# Reading a minibinder's interface with a Gemella DUF1292 protein

The target, a DUF1292 domain-containing protein from Gemella: MISEKFKEYIFIDEENDIIKGRMVRYRFPNGYGASVIEGEDSYGLELLVLEFSESDYGDTATEFTDDVMGFIDDEELDEILERISRLGEDGKEDS

The starting binder, 93 residues long: SLNGRRYLLHPVGMKEVKAPGVRSEEDAREFIKKLVEEGYIPTADDAELISRKGNIYRFMILDPNNPKRAYVVVVDPDKKIANVYSARARIVQ

The predicted pose of the binder on its target:
């Protein structure tokens, strides 16, 4: 659940009793991020896309799927985090 | 006791709220009604105690207007606080 590529963007890494497991949250400079969990009641490694417009803790990014993504492996985690980190890059190519 | 409905919860948002005067489950349920009045959660009617760890009360509340959303209220009487989580909810089959 820790991405070596994106570990510098982790702002929360905690044990969480609601899920009886570990929660790791990533925040990117673009205002988006991810909540990644793995616990007793999770579907393996799960990810939810976050936005930070209203809070520093994060909220559901309603512009994208608001469902959790389950059974993610390490390669998929990196791919999903890469996509989240690039949100908003289209049309921002300027000098 | 409830029959067979188990929920998978993914925590989303969280707010810390002052919770003075909680000394029992009855007090905690009254506090949850106050959270409704103050707009932190949509209802208290179906609040379910999902665990008790020491003095800490943990309640789940389903959102009647959004079947994918729940709330978890974690009341810590010793610290006189509650953490109000919003969560993505789904039924475990």
């Amino acid at each position: 659940m820790i991405s070596e590529k994106f570990k510098e963007y982790i702002f929360i890494d905690e044990e969480n009793d609601i899920i009886k497991g570990r929660m790791v949250r990533y925040r990117f400079p673009n205002g988006y991020g991810a909540s990644v969990i793995e616990g007793e009641d999770s579907y393996g490694l799960e990810l939810l896309v976050l936005e930070f417009s209203e809070s520093d803790y994060g909220d559901t990014a309603t512009e994208f799927t608001d469902d959790v993504m389950g059974f993610i492996d390490d390669e998929e985690l990196d791919e999903i985090l890469e996509r989240i980190s690039r949100l908003g890059e289209d049309g921002k190519e300027d000098s | 006791s409830l029959n067979g409905r188990r929920y998978l919860l993914h925590p989303v948002g969280m707010k810390e709220v002052k919770a003075p005067g909680v000394r029992s489950e009855e007090d905690a349920r009254e506090f949850i009604k106050k959270l409704v009045e103050e707009g932190y959660i949509p209802t208290a009617d179906d609040a379910e105690l999902i665990s008790r760890k020491g003095n800490i009360y943990r309640f789940m509340i389903l959102d009647p207007n959004n079947p994918k959303r729940a709330y978890v209220v974690v009341v810590d009487p010793d610290k006189k606080i509650a953490n109000v989580y919003s969560a993505r909810a789904r039924i475990v089959q």

The site is a patch of target strands carrying R25, S35, I37, E46, L47 and L48. The surrounding loops offer hydrophobic side chains (I18, I19, Y57, V68) and acidic ones (D17, D41, D59, D66). The binder meets it mainly with its first and fifth strands.

Nothing here is measured: all structures and binding effects are computational predictions. Each variant is compared with the template, the best design up to that point.

## H10M

Binder H10, on the first strand, hydrogen-bonds to target S35 and lies against I37, E46, L47, L48 and V68. Is H10M worth synthesizing for tighter binding?

Likely yes: predicted binding improves, and this becomes the template. Methionine gives up the hydrogen bonds but still touches target S35, I37, L48 and V68. A flexible, nonpolar chain probably suits this largely hydrophobic pocket better than a polar ring.

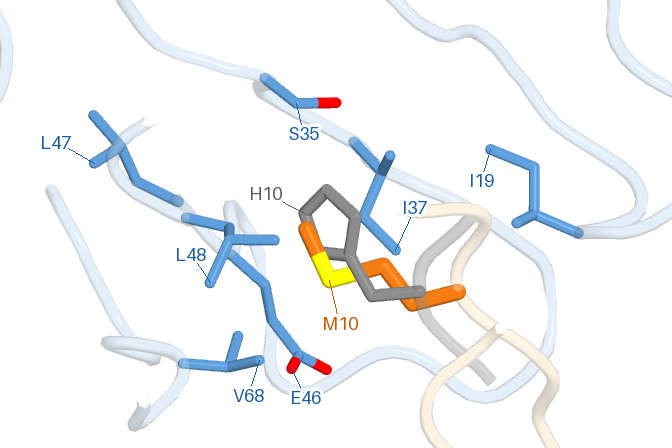
H10M, with the old side chain gray, the new one orange, and target residues including S35, I37, L48 and V68 blue. Here and below, any dashes link polar atoms that lie close in one sampled model; the text counts only contacts that most of the models share.

## Y7Q

Binder Y7, early in the first strand, has no lasting contact with the target. Does Y7Q help, hurt or do nothing?

It hurts predicted binding. Glutamine makes no lasting contact either, so the interface offers no explanation. Tyrosine may support the binder's own strand.

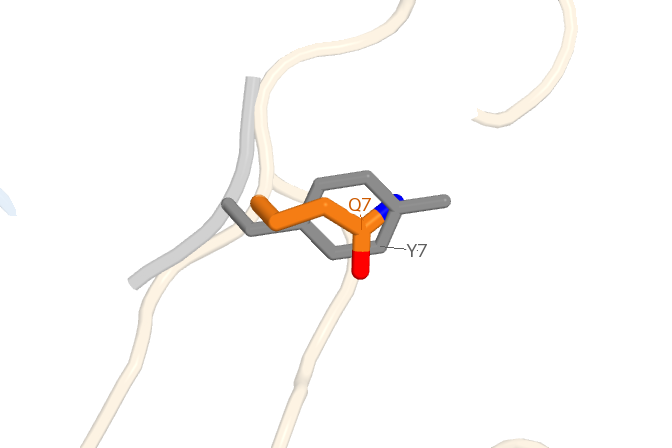
Y7Q, with no target residue near enough to draw.

## G13V

Binder G13 only grazes the target loop of Y57, G58 and D59. Does G13V tighten or loosen the modelled complex?

It loosens it greatly. Valine rests on target D59, while binder Y85 loses target Y57. A branched, nonpolar group may sit badly so close to this acidic loop.

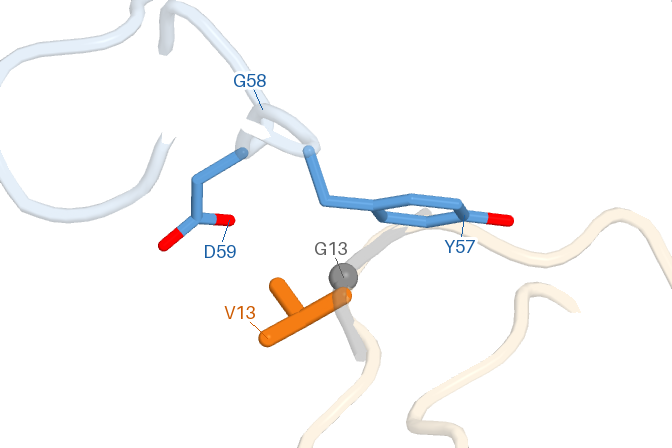
G13V beside target Y57, G58 and D59.

## P11L

Binder P11 touches target I18 and I19, and its backbone hydrogen-bonds to R25. Would P11L be worth making?

Probably so: it is predicted to bind better and becomes the template, alongside M10. Leucine keeps target I19 and the R25 bond, though neither it nor binder Y85 now touches I18. The gain may come from freeing the strand of proline's constraint while supplying a well-fitting hydrophobic side chain.

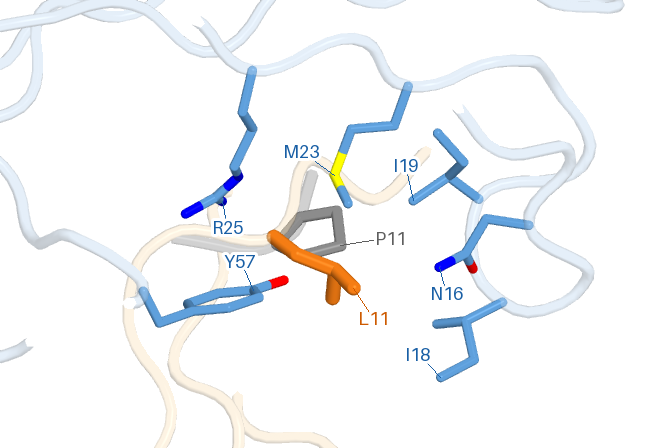
P11L among target I18, I19, M23 and R25.

## M14F

Binder M14 leans on target Y57. How should we rate M14F?

It hurts badly in the prediction. Phenylalanine still meets target Y57, but binder M10 loses target S35, and binder R69 loses a salt bridge to target D66. The rigid ring may nudge the binder out of place.

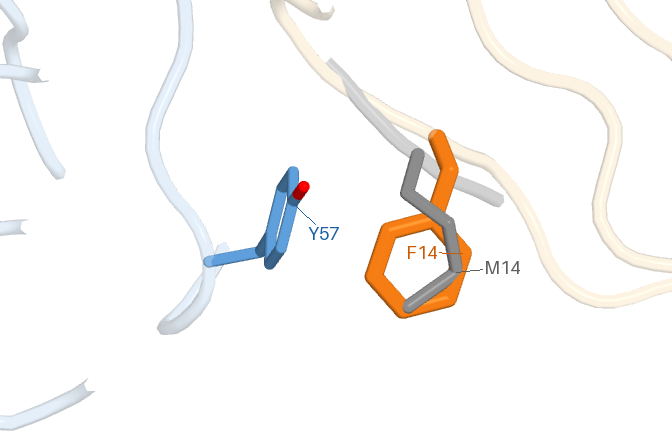
M14F next to target Y57.

## G13K

Return to binder G13, skimming target Y57, G58 and D59. Is the modelled complex tighter or looser with G13K?

Far looser, with no reliable placement of the binder. Lysine's charge might seem to suit target D59, but there is probably too little room for so long a chain.

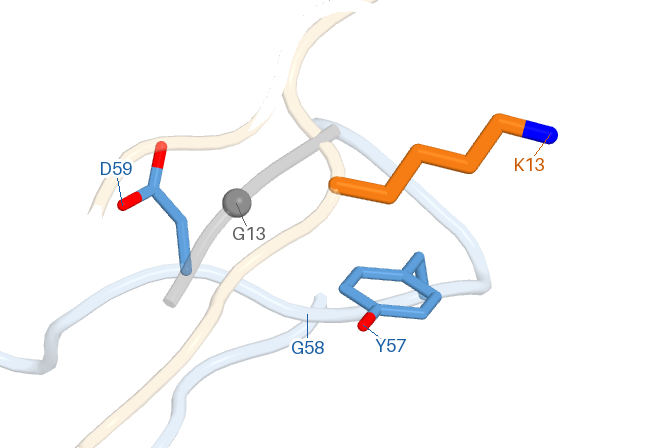
G13K overlaid on the template's pose, near target Y57, G58 and D59.

## L11F

Binder L11 sits against target I19, with a backbone bond to R25. Does L11F merit synthesis?

No, it is expected to bind much worse. The R25 bond survives, but phenylalanine touches target I18 instead of I19. Binder K53 loses its salt bridge to target D17, and binder R6 comes near the like charge of target K20. The ring seems too bulky for this spot.

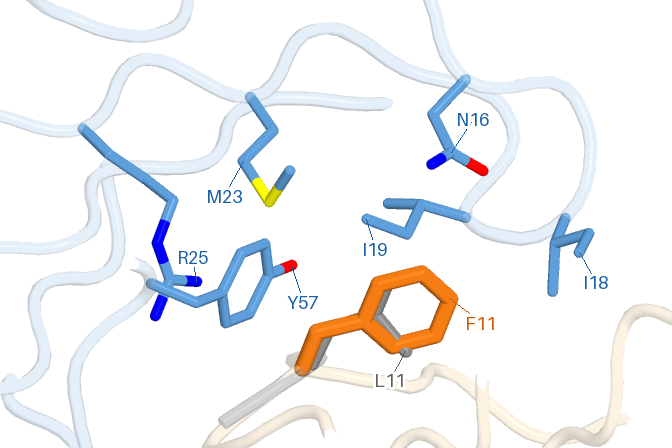
L11F among target I18, I19, M23 and R25.

## R88S

Binder R88, on the fifth strand, hydrogen-bonds to the backbone of target D66 and lies against V68. Is R88S helpful, harmful or neutral?

Very harmful to predicted binding. Serine hardly reaches target V68, and binder V12 loses its hold on target R25, L48 and T60. Arginine's reach may steady the first strand as well as its own.

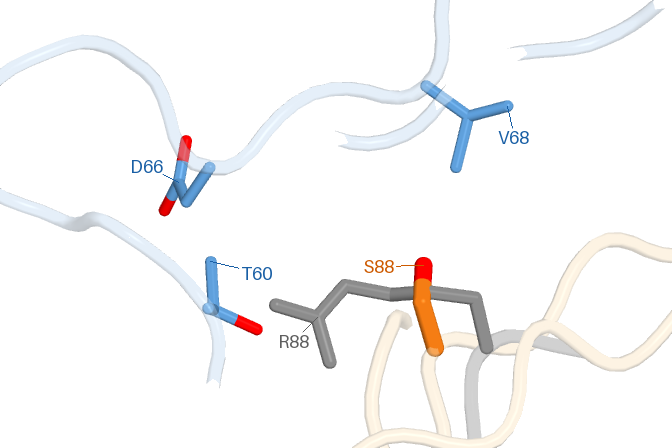
R88S near target T60, D66 and V68.

## V12P

Binder V12 touches target L48, D59 and T60, and its backbone bonds to R25. Which way does V12P move the modelled complex?

Toward much looser binding. Position 12 keeps no stable target contact. Proline lacks a backbone NH and restricts backbone shape, which probably disrupts the strand's fit.

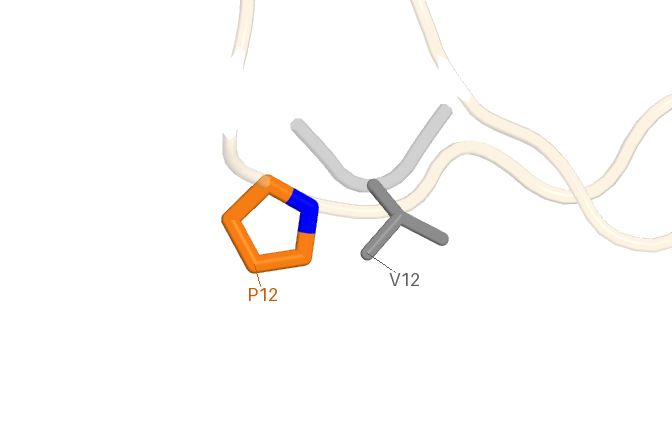
V12P, with the earlier binder overlaid on the new pose and no target residue within drawing range.

## M10H/V12T

Binder M10 fills the pocket of target S35, I37, L47, L48 and V68, while V12 engages R25, L48, D59 and T60. Is M10H/V12T a candidate for synthesis?

No, predicted binding is weaker. Histidine occupies the pocket without its earlier bonds to target S35, and threonine keeps only D59. Both replacements add polarity near target L48, a plausible cost, but their shares cannot be separated.

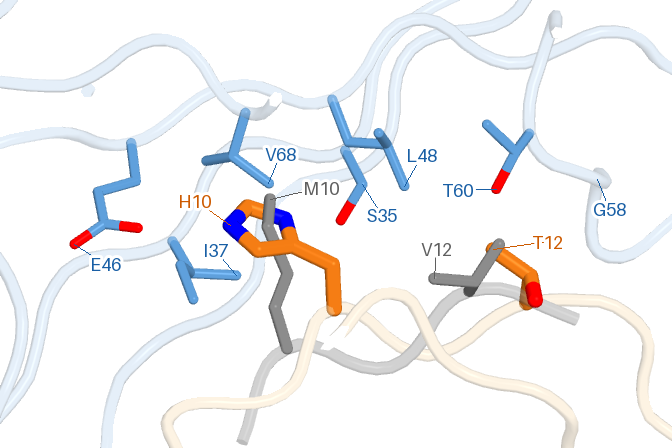
M10H/V12T with target S35, I37, E46, L48, T60 and V68.

## L9H/Y85F

Binder L9 brushes target I18, I19 and I37, and binder Y85 rests on target Y57. What rating does L9H/Y85F deserve?

It hurts, and the predicted loss is large. Phenylalanine keeps target Y57. Histidine hydrogen-bonds to target E46 and touches V68, while binder R6 loses its salt bridge to target D41. The first strand may have shifted, though either replacement could be responsible.

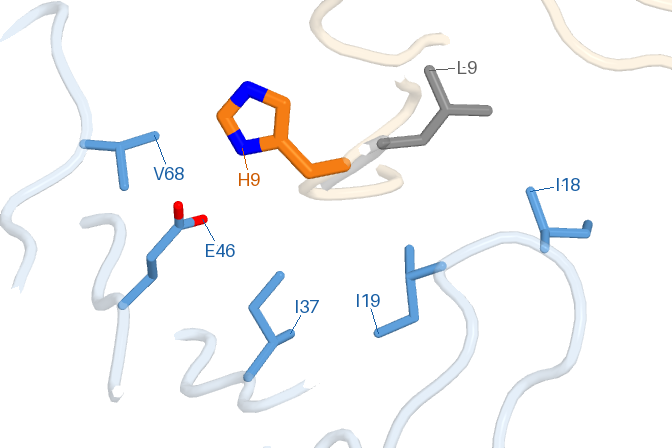
The L9H replacement with target I18, I19, I37, E46 and V68.

## L11T

Consider binder L11 again, with its contacts to target I19 and R25. Does L11T strengthen or weaken the computed complex?

It weakens it severely, and no dependable pose emerges. Threonine favors strands, but is probably too short and polar to cover this hydrophobic patch.

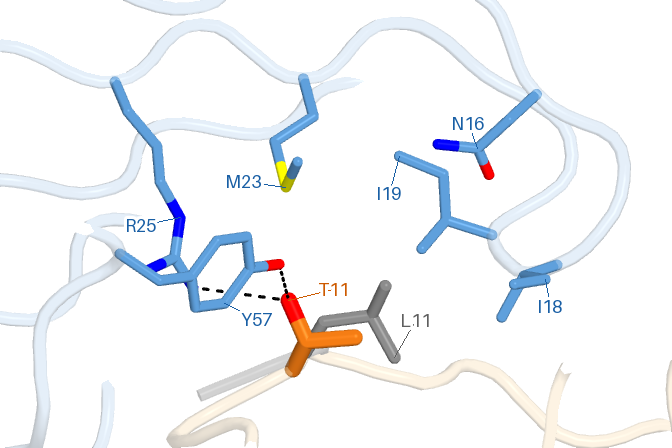
L11T near target I18, I19, M23 and R25.

## R6Y

Binder R6, in a loop before the first strand, forms a salt bridge with target D41. Should we make R6Y?

No, it probably binds worse. Tyrosine finds no lasting partner, and losing the charge pair is the likely cost.

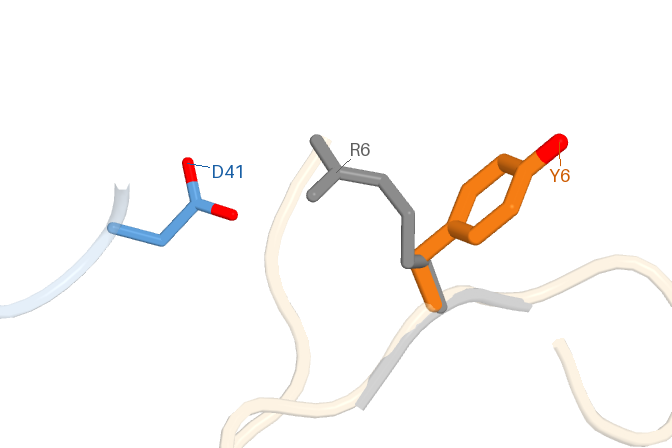
R6Y beside target D41.

## R88N

Binder R88 reaches the backbone of target D66 and the side chain of V68. Will R88N help, hurt or leave things alone?

It hurts predicted binding greatly. Asparagine only skims target L48, D66 and V68, and binder V12 again loses R25 and L48. As with serine, hydrogen-bonding ability seems insufficient without arginine's length or charge.

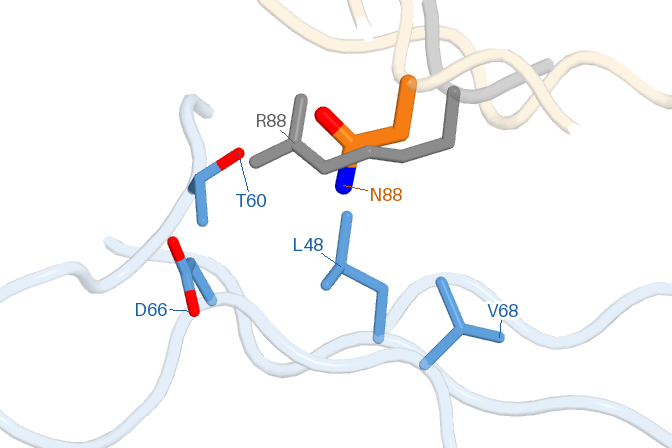
R88N with target L48, T60, D66 and V68.

## L11A

Binder L11 covers target I19 and bonds through its backbone to R25. Does the modelled complex tighten or loosen with L11A?

It loosens drastically, leaving no trustworthy pose. Alanine has a backbone NH just as leucine does, so removing proline is evidently not enough. Side-chain size and shape appear to matter.

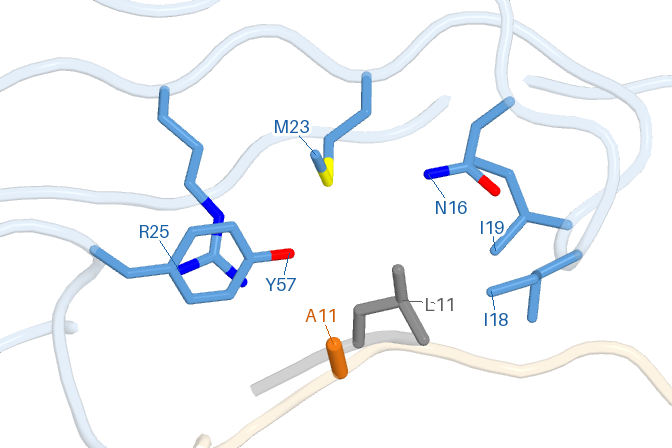
L11A near target I18, I19, M23 and R25.

## M14W

Binder M14 has target Y57 as its partner. Is M14W worth a synthesis?

No, its predicted binding is far poorer. Tryptophan keeps target Y57 and adds I12 and M23, yet binder Y85 loses target Y57 and binder M10 loses target S35. Like phenylalanine, it may disturb its neighbors, so that wider contact brings no benefit.

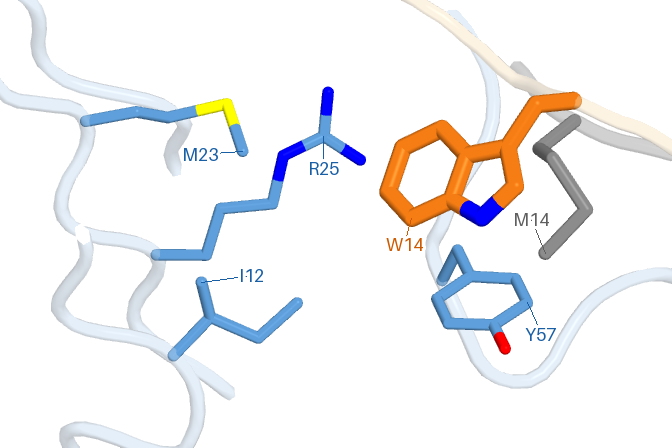
M14W among target I12, M23, R25 and Y57.

## S86Q

Binder S86, on the fifth strand, makes only glancing contact with target D59. Where does S86Q fall: help, harm or neither?

The prediction is substantial harm. Glutamine engages target D59 no better, while binder M10 loses target S35 and binder R69 loses target D66. Crowding is possible, but the local contacts do not explain so large a drop.

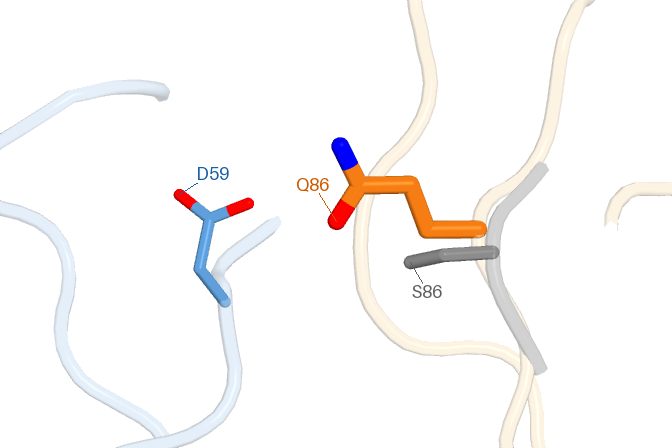
S86Q beside target D59.

## R90G

Binder R90, on the fifth strand, bonds to the backbone of target D41, lies along Y43 and forms a salt bridge with E46. What does R90G do to the computed complex?

It loosens it greatly. Glycine retains none of these contacts, the likely cause, and may also make the strand less stable.

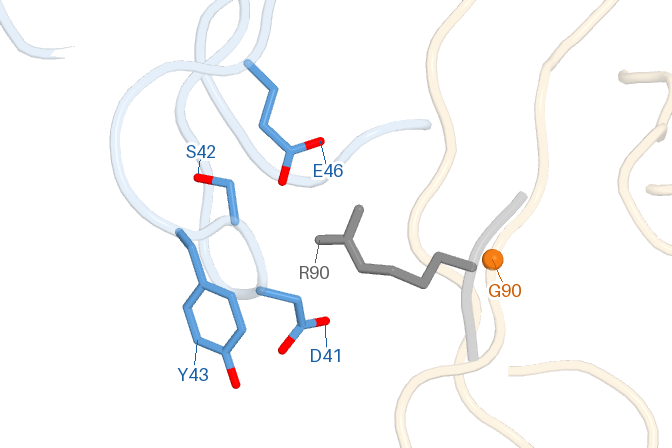
R90G with target D41, S42, Y43 and E46.

## G13S/A89I

Binder G13 lightly touches target Y57, G58 and D59, while A89, on the fifth strand, has no stable target contact. Is G13S/A89I worth making?

Likely yes: predicted binding improves, and both replacements are kept. Serine settles against target D59, while isoleucine stays clear of the target. Binder L8 gains target I37, and binder L9 gains target I19. Small, polar serine may fit where valine and lysine do not, and isoleucine may firm up its strand, but neither can be credited alone.

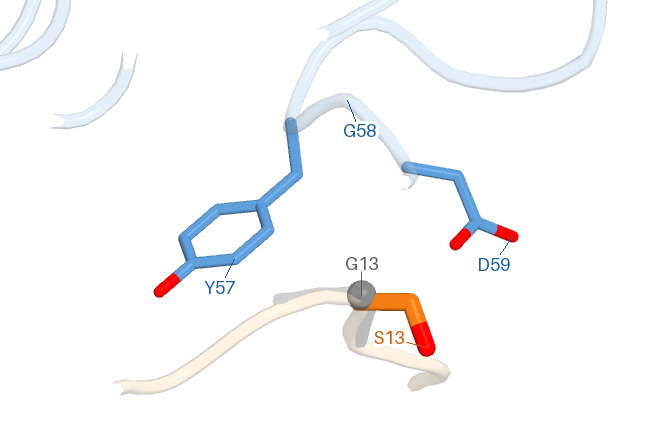
The G13S replacement beside target Y57, G58 and D59.

## What this target asks of a binder

The best design carries H10M/P11L/G13S/A89I and is predicted to bind far better than the start, with a confidently modelled interface.

Its sequence: SLNGRRYLLMLVSMKEVKAPGVRSEEDAREFIKKLVEEGYIPTADDAELISRKGNIYRFMILDPNNPKRAYVVVVDPDKKIANVYSARIRIVQ

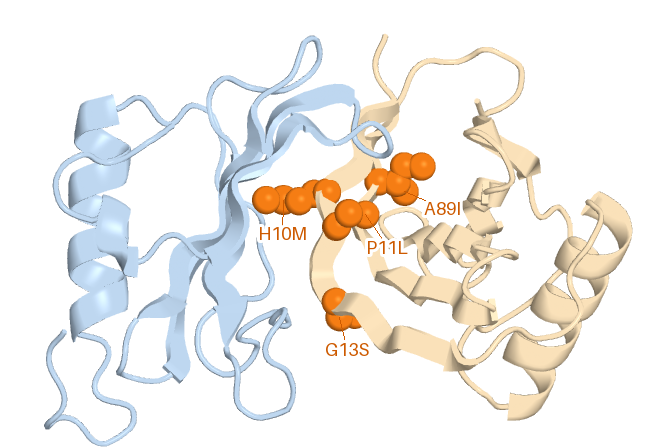
The whole final complex, with the target pale blue, the binder pale orange and the changed side chains as orange spheres.

On the binder's first strand, the predictions favor nonpolar side chains of moderate size. Methionine suits position 10, against target I37, L47, L48 and V68. Leucine suits position 11, against target I19, where phenylalanine, threonine and alanine all fare much worse. Valine at 12 covers target L48 and keeps a backbone bond to R25. Position 13 appears to need a small residue, glycine or serine, beside target D59, and position 14 prefers methionine to an aromatic ring against target Y57.

Around this core, the predictions favor long, positive side chains facing the target's acids: binder R6 with target D41, R88 with D66, and R90 with E46. Binder K53 and R58 also pair with target D17, though neither is varied here.

The models argue against proline at binder position 12, bulk at 13 or 14, and giving up the arginines at 6, 88 and 90. They also advise care with binder Y7 and S86, where replacements lower predicted binding even though these residues have little or no contact with the target.